The target is a putative gamma-glutamylcyclotransferase from Halobacteria, possibly a single domain of it: MDVFVYGTLTDPERVASVVSAYEFLAEATLHGLHRVDGRYPTLAPGGTVSGRVLRTQEVEALDAYEGVETGLYVRVSVPRDTPESDAAVAVYVGDPNSLGADAEWPGRGSFPERVRRFVRENEVVVRTRE

The starting nanobody, numbered sequentially along its chain: QVQLVESGGGLVQPGGSLRLSCAASGFTLSNDIMSWVRQAPGEGFEWVSSILLDGRVVDGDSAKGRFTTSRDDAKNTLYLQMSNLQPEDTGVYYCATGILGHIDDPDISWGQGTQVTVSS

None of these binders has been made or tested, and all structures and binding effects are computed predictions.

The first candidate has asparagine in place of Ile33 in CDR1, with tyrosine for Leu100 and valine for Gly101 in CDR3. Ile33 rests against target Arg39, Leu100 has no stable partner, and Gly101 grazes target Tyr65. The predicted effect is strongly negative, so the starting design remains the parent sequence. No reliable binding geometry emerges, perhaps because a nonpolar contact is lost or the loop needs glycine's flexibility.

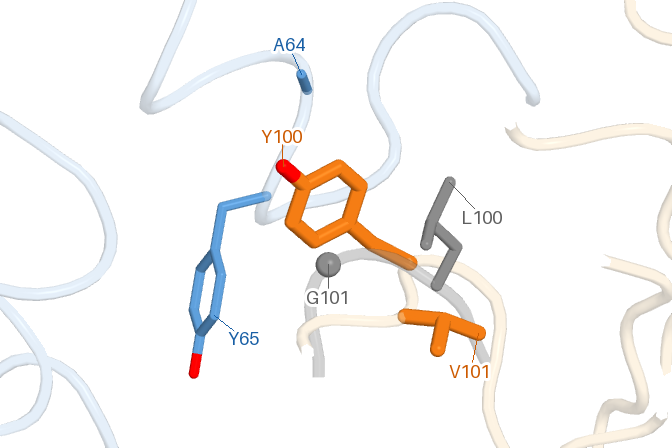
Tyrosine for Leu100 and valine for Gly101 near target Ala64 and Tyr65, with old side chains gray, new ones orange and target residues blue. Only one of the repeated predictions is pictured each time, with dashes for its possible hydrogen bonds; the description keeps to bonds found in a majority of the models.

Next come isoleucine in place of Leu52 and proline for Val58, both in CDR2, and proline for Asp104 in CDR3. Leu52 touches target Leu72 and Ser98, Val58 touches Thr70, and Asp104 hydrogen-bonds to Ser17 and, through its backbone, Arg14. The set is expected to hurt badly and is discarded. Its placement is uncertain; proline restricts the backbone and lacks an amide hydrogen, which could disturb either loop.

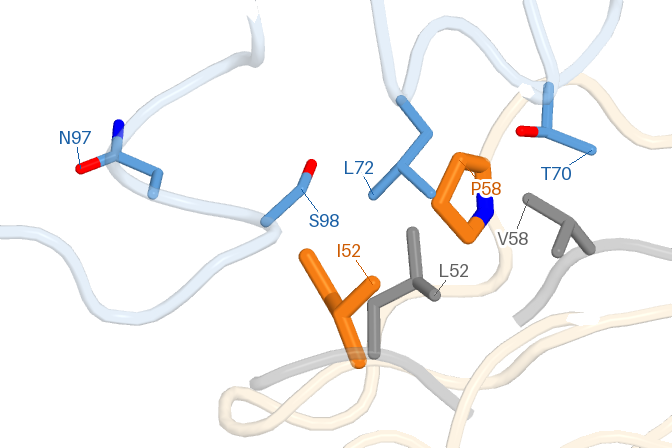
Isoleucine for Leu52 and proline for Val58, with target Thr70, Leu72 and Ser98.

Lysine in place of Arg56 (CDR2) is paired with proline for Gly98 (CDR3). Arg56 hydrogen-bonds to the target's Ser98 and Thr70 backbone, while Gly98 skims its Arg39 and Tyr40. The pair is predicted to be highly deleterious, with no dependable complex. Lysine keeps the charge but may not bridge partners as arginine's broad guanidinium group does, and proline may distort CDR3.

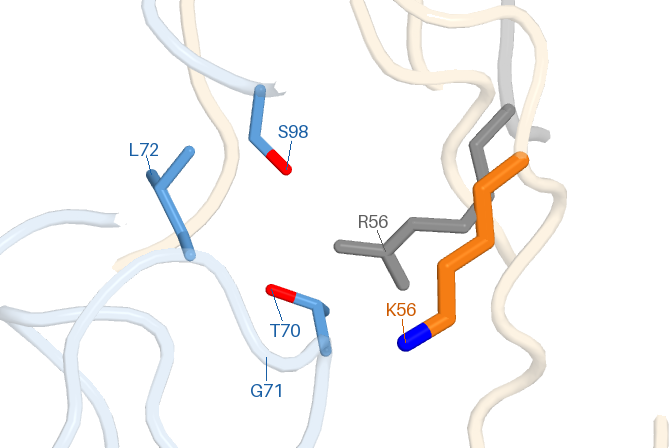
Lysine for Arg56, with target Thr70, Leu72 and Ser98.

Another candidate carries phenylalanine in place of Gly98 and tryptophan for Ile99 in CDR3. Ile99 lies against target Tyr40 and Leu72, with a backbone hydrogen bond to Tyr40. The predicted effect is negative. Trp99 additionally reaches target Gly67, Thr70 and the Tyr65 backbone, while Phe98 remains peripheral. However, binder Asp54 loses target Ser98 and Asp104 loses Ser17, suggesting that the added bulk shifts the fit elsewhere.

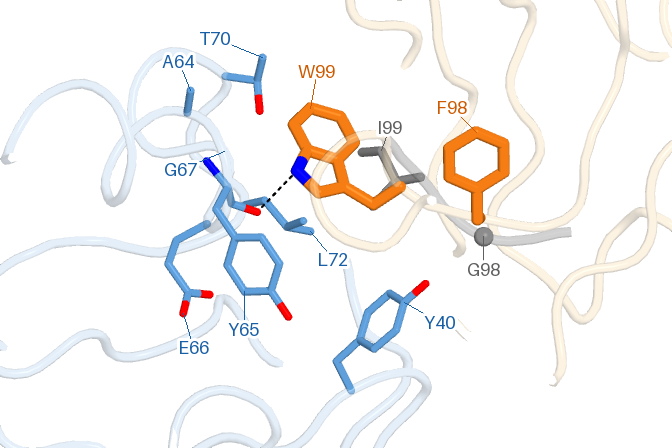
Tryptophan for Ile99 and phenylalanine for Gly98, with target Tyr40, Tyr65, Thr70 and Leu72.

Glutamate in place of the unengaged Leu100 accompanies valine for Asp104, the partner of target Arg14 and Ser17. This is expected to hurt. Glu100 finds no partner, and Val104 merely leans on Arg14, so the lost hydrogen bonds are a plausible cost.

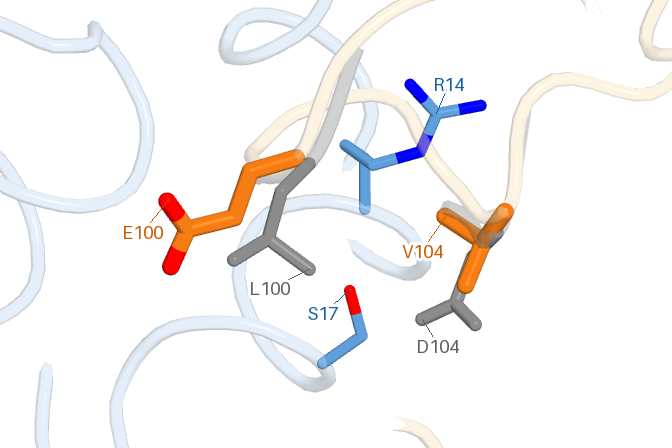
Valine for Asp104 and glutamate for Leu100, with target Arg14 and Ser17.

Glutamate in place of Asp32 in CDR1 comes with phenylalanine for Leu52. Asp32 forms a salt bridge with target Arg39, and Leu52 meets target Leu72 and Ser98. The candidate is predicted to be beneficial and becomes the parent sequence. Glu32 keeps the bridge and also lies along Arg39, while Phe52 extends to target Thr70. Binder Ile33 gains target Tyr40 and Leu72, and Leu53 gains Arg39. Fuller packing probably outweighs the loss of Asp54's hydrogen bond to target Ser98.

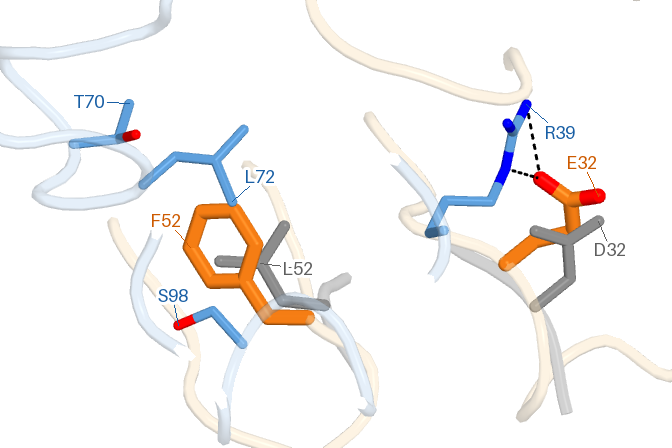
Phenylalanine for Leu52 and glutamate for Asp32, with target Arg39, Thr70, Leu72 and Ser98.

The next substitutions are glycine in place of Leu53 (CDR2), tyrosine for Gly98 and leucine for Ile99. Leu53 contacts target Arg39, Leu99 and Gly100 and pairs backbones with Ser98; Gly98 brushes Tyr40, and Ile99 touches Leu72. The predicted effect is sharply negative, and the binder cannot be placed reliably. Removing the well-packed side chain at 53 is one likely cause.

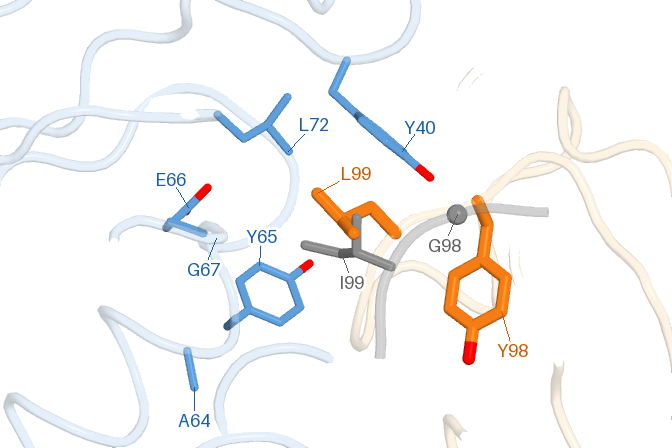
Leucine for Ile99 and tyrosine for Gly98, with target Tyr40, Tyr65 and Leu72.

Glutamine in place of that same Leu53 is combined with histidine for Arg56 and valine for Asp105 (CDR3). In this parent sequence, Arg56 adds a salt bridge with target Asp95 to its hydrogen bonds, and Asp105 pairs with target Arg14. The combination is expected to hurt severely. No clear binding mode remains, plausibly because nonpolar packing and charge pairing are given up together.

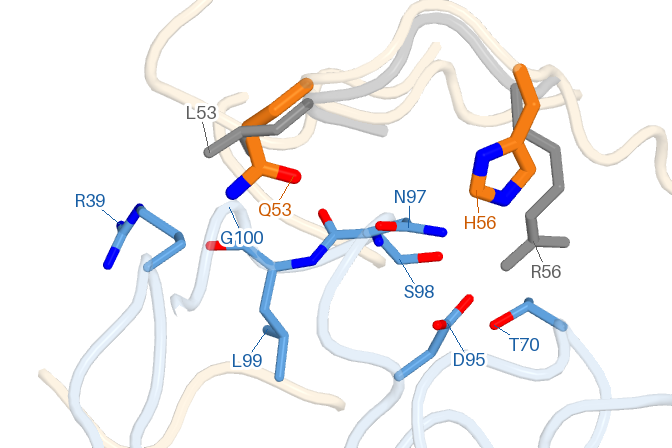
Glutamine for Leu53 and histidine for Arg56, laid onto the parent's pose beside target Arg39, Thr70, Asp95 and Ser98.

Within CDR3, arginine in place of His102 joins asparagine for Asp104. His102 touches and hydrogen-bonds to target Tyr40 and Tyr65, whereas Asp104 now only grazes Ser17. The predicted effect is positive, and both are carried forward. Arg102 stays against the tyrosines and reaches target Glu66 in a salt bridge. Asn104 makes a backbone hydrogen bond to target Arg14, and binder Asp105 gains Tyr65. Arginine seems suited to this aromatic patch with an acidic edge, though its share of the gain is not isolated.

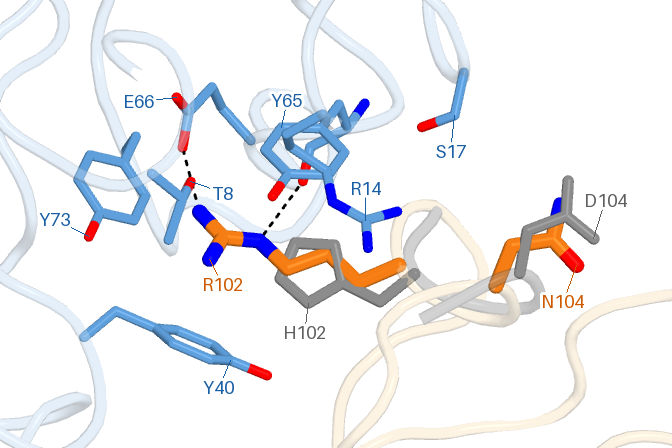
Arginine for His102 and asparagine for Asp104, with target Arg14, Tyr40, Tyr65 and Glu66.

Threonine in place of Ile33 and glutamate for Phe52 alter residues that share target Leu72, with Ile33 also touching Arg39 and Tyr40, and Phe52 Thr70 and Ser98. This is predicted to be strongly deleterious, and the geometry becomes uncertain. Polar groups, especially charged ones, are probably costly to bury against leucine.

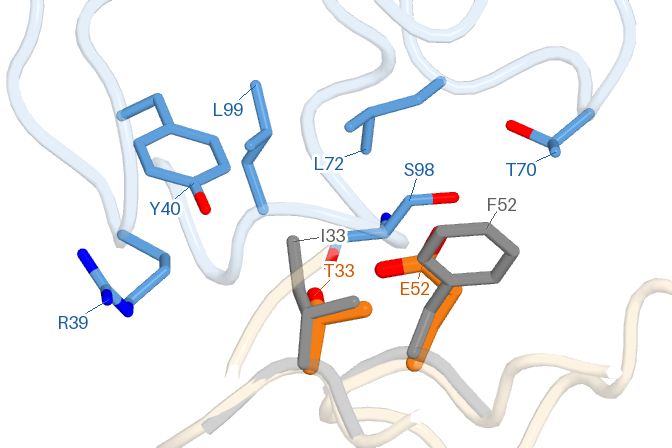
Threonine for Ile33 and glutamate for Phe52, laid onto the parent's pose beside target Arg39, Tyr40 and Leu72.

Tyrosine in place of Ile33, at the same patch, comes with tryptophan for Asn104, whose backbone bonds to target Arg14. A large negative effect is predicted, without a trustworthy complex. Either ring may be too bulky for its site.

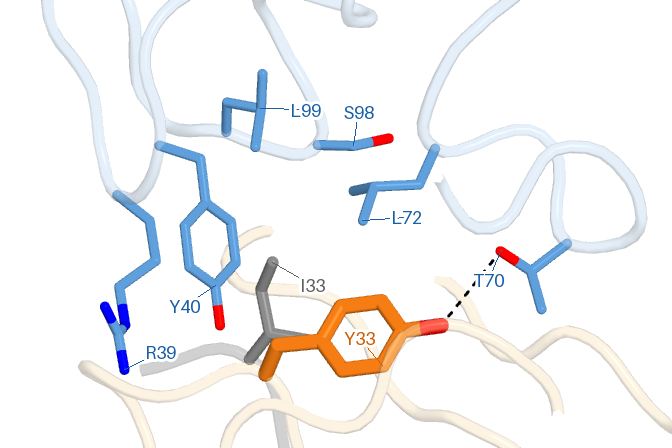
Tyrosine for Ile33, with target Arg39, Tyr40 and Leu72.

A further candidate has tyrosine in place of Phe52, phenylalanine for Asp54 (CDR2) and glutamine for Asp105. Phe52 lies on target Thr70, Leu72 and Ser98, Asp54 touches Asn97, and Asp105 binds Arg14 and Tyr65. The set is expected to hurt greatly. Tyr52 hydrogen-bonds to target Thr70, Phe54 adds Gly100, and Gln105 hydrogen-bonds to Arg14 and Ser17. Position 105 loses its salt bridge, but binder Asp107 takes one up with Arg14, so the contacts do not readily explain the drop.

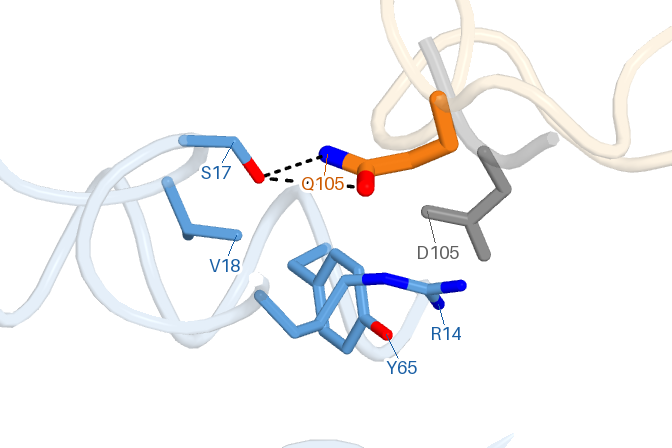
Glutamine for Asp105, with target Arg14, Ser17 and Tyr65.

Serine in place of Asn31 (CDR1) is tried with proline for Ile99 and alanine for Leu100. Asn31 skims target Arg39, Ile99 touches Leu72, and Leu100 remains unengaged. The candidate is predicted to be beneficial and takes over as the parent sequence. Pro99 contacts both target Tyr40 and Leu72, while Ser31 and Ala100 add no contacts. Binder Arg102 trades its hydrogen bond to the target's Tyr65 backbone for one to Thr8, and Phe52 loses Thr70. Proline may hold CDR3 in a favorable shape.

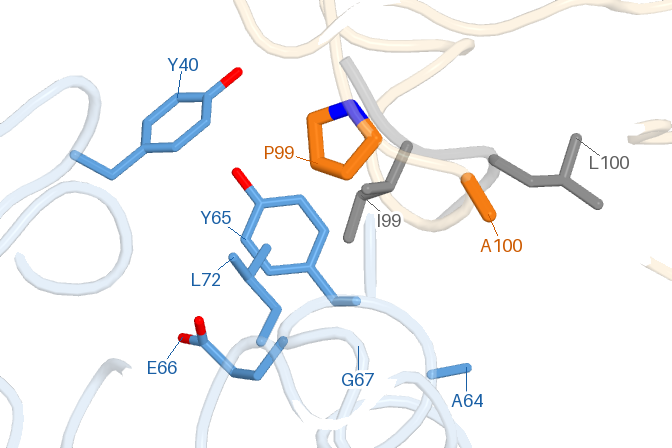
Proline for Ile99 and alanine for Leu100, with target Tyr40, Tyr65 and Leu72.

Farther along CDR3 come phenylalanine in place of Asp105, threonine for Asp107 and phenylalanine for Ile108. Asp105 binds target Arg14 and Tyr65, Asp107 has no lasting contact, and Ile108 brushes Tyr40. The predicted effect is negative. Phe105 spreads over target Arg14, Ser17, Val18 and Tyr65, while Thr107 and Phe108 stay unengaged. Broader packing apparently cannot replace the lost salt bridge and hydrogen bond.

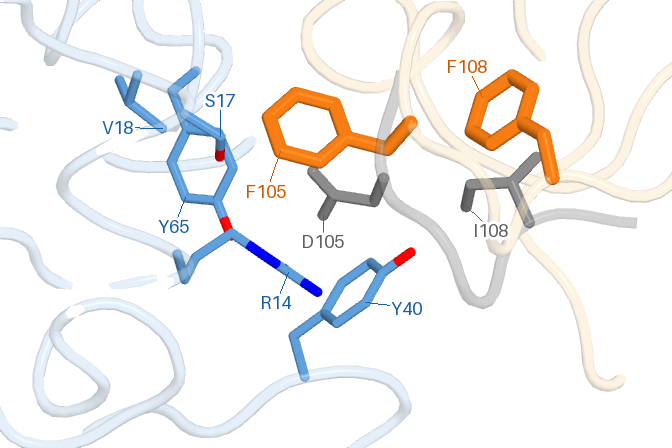
Phenylalanine for both Asp105 and Ile108, with target Arg14, Val18, Tyr40 and Tyr65.

Tyrosine in place of Phe52 returns, now with leucine for Asp54. Phe52 touches target Leu72 and Ser98, and Asp54 touches Asn97 near the like-charged Asp95. The pair is predicted to be highly deleterious. Tyr52 again hydrogen-bonds to target Thr70 and the charge repulsion disappears, but binder Ile33 loses Leu72 and Arg56 loses Ser98. The hydroxyl may displace its neighbors, or CDR2 may need Asp54 for its shape.

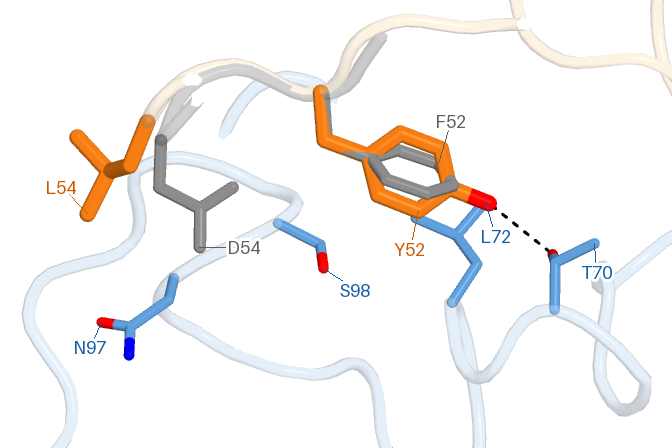
Tyrosine for Phe52 and leucine for Asp54, with target Thr70, Leu72, Asn97 and Ser98.

Glutamate in place of Leu53 is paired with glutamine for Arg56. Leu53 still sits against target Arg39, Leu99 and Gly100, and Arg56 links Thr70 and Ser98. These substitutions are expected to hurt badly, leaving no credible binding geometry. Glutamate probably suits Leu53's partly nonpolar site poorly, and glutamine lacks arginine's reach.

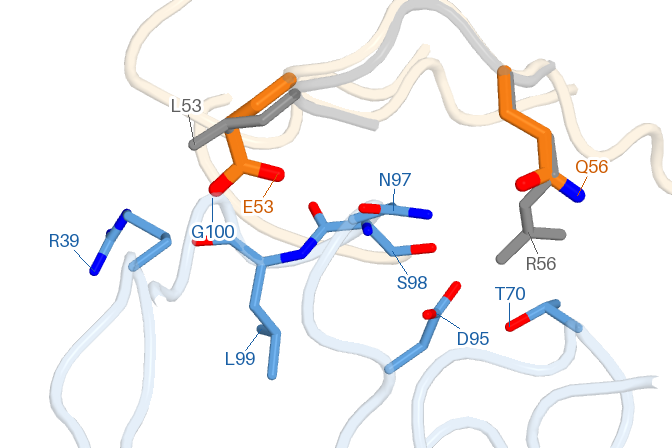
Glutamate for Leu53 and glutamine for Arg56, laid onto the parent's pose beside target Arg39, Thr70, Ser98 and Leu99.

The best design carries Ser31, Glu32, Phe52, Pro99, Ala100, Arg102 and Asn104, and is predicted to be far better than the start, with a confidently modelled interface: QVQLVESGGGLVQPGGSLRLSCAASGFTLSSEIMSWVRQAPGEGFEWVSSIFLDGRVVDGDSAKGRFTTSRDDAKNTLYLQMSNLQPEDTGVYYCATGPAGRINDPDISWGQGTQVTVSS

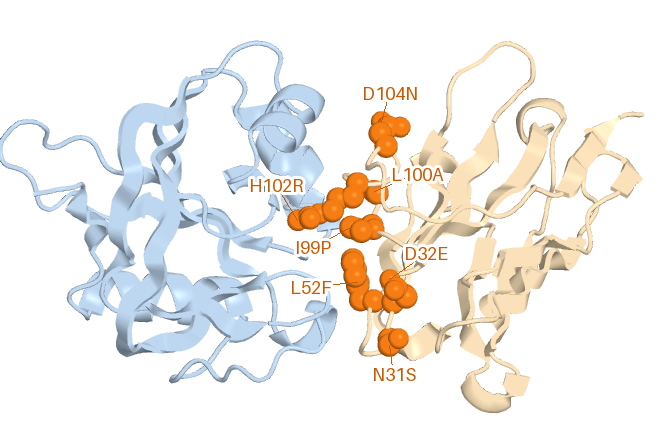
The final complex, with the target pale blue, the binder pale orange and the side chains that differ from the start as orange spheres.

The predictions favor a nonpolar center, with binder Ile33, Phe52 and Pro99 around target Leu72 and Tyr40, and Leu53 against target Arg39, Leu99 and Gly100. Around it, they favor matched charges: binder Glu32 with target Arg39, Asp105 with Arg14, and Arg102 with Glu66 beside the target's tyrosines. They also favor keeping binder Arg56 to hydrogen-bond with target Thr70 and Ser98.

Although no substitution is tested alone, the predictions argue against polar or bulky replacements at binder position 33, glycine or polar residues at 53, replacing Gly98 or Arg56, and removing the charge at 105. Tyrosine at 52 combined with a hydrophobic residue at 54 is also disfavored. Additional contacts are not expected to help when they cost the existing polar links or central packing.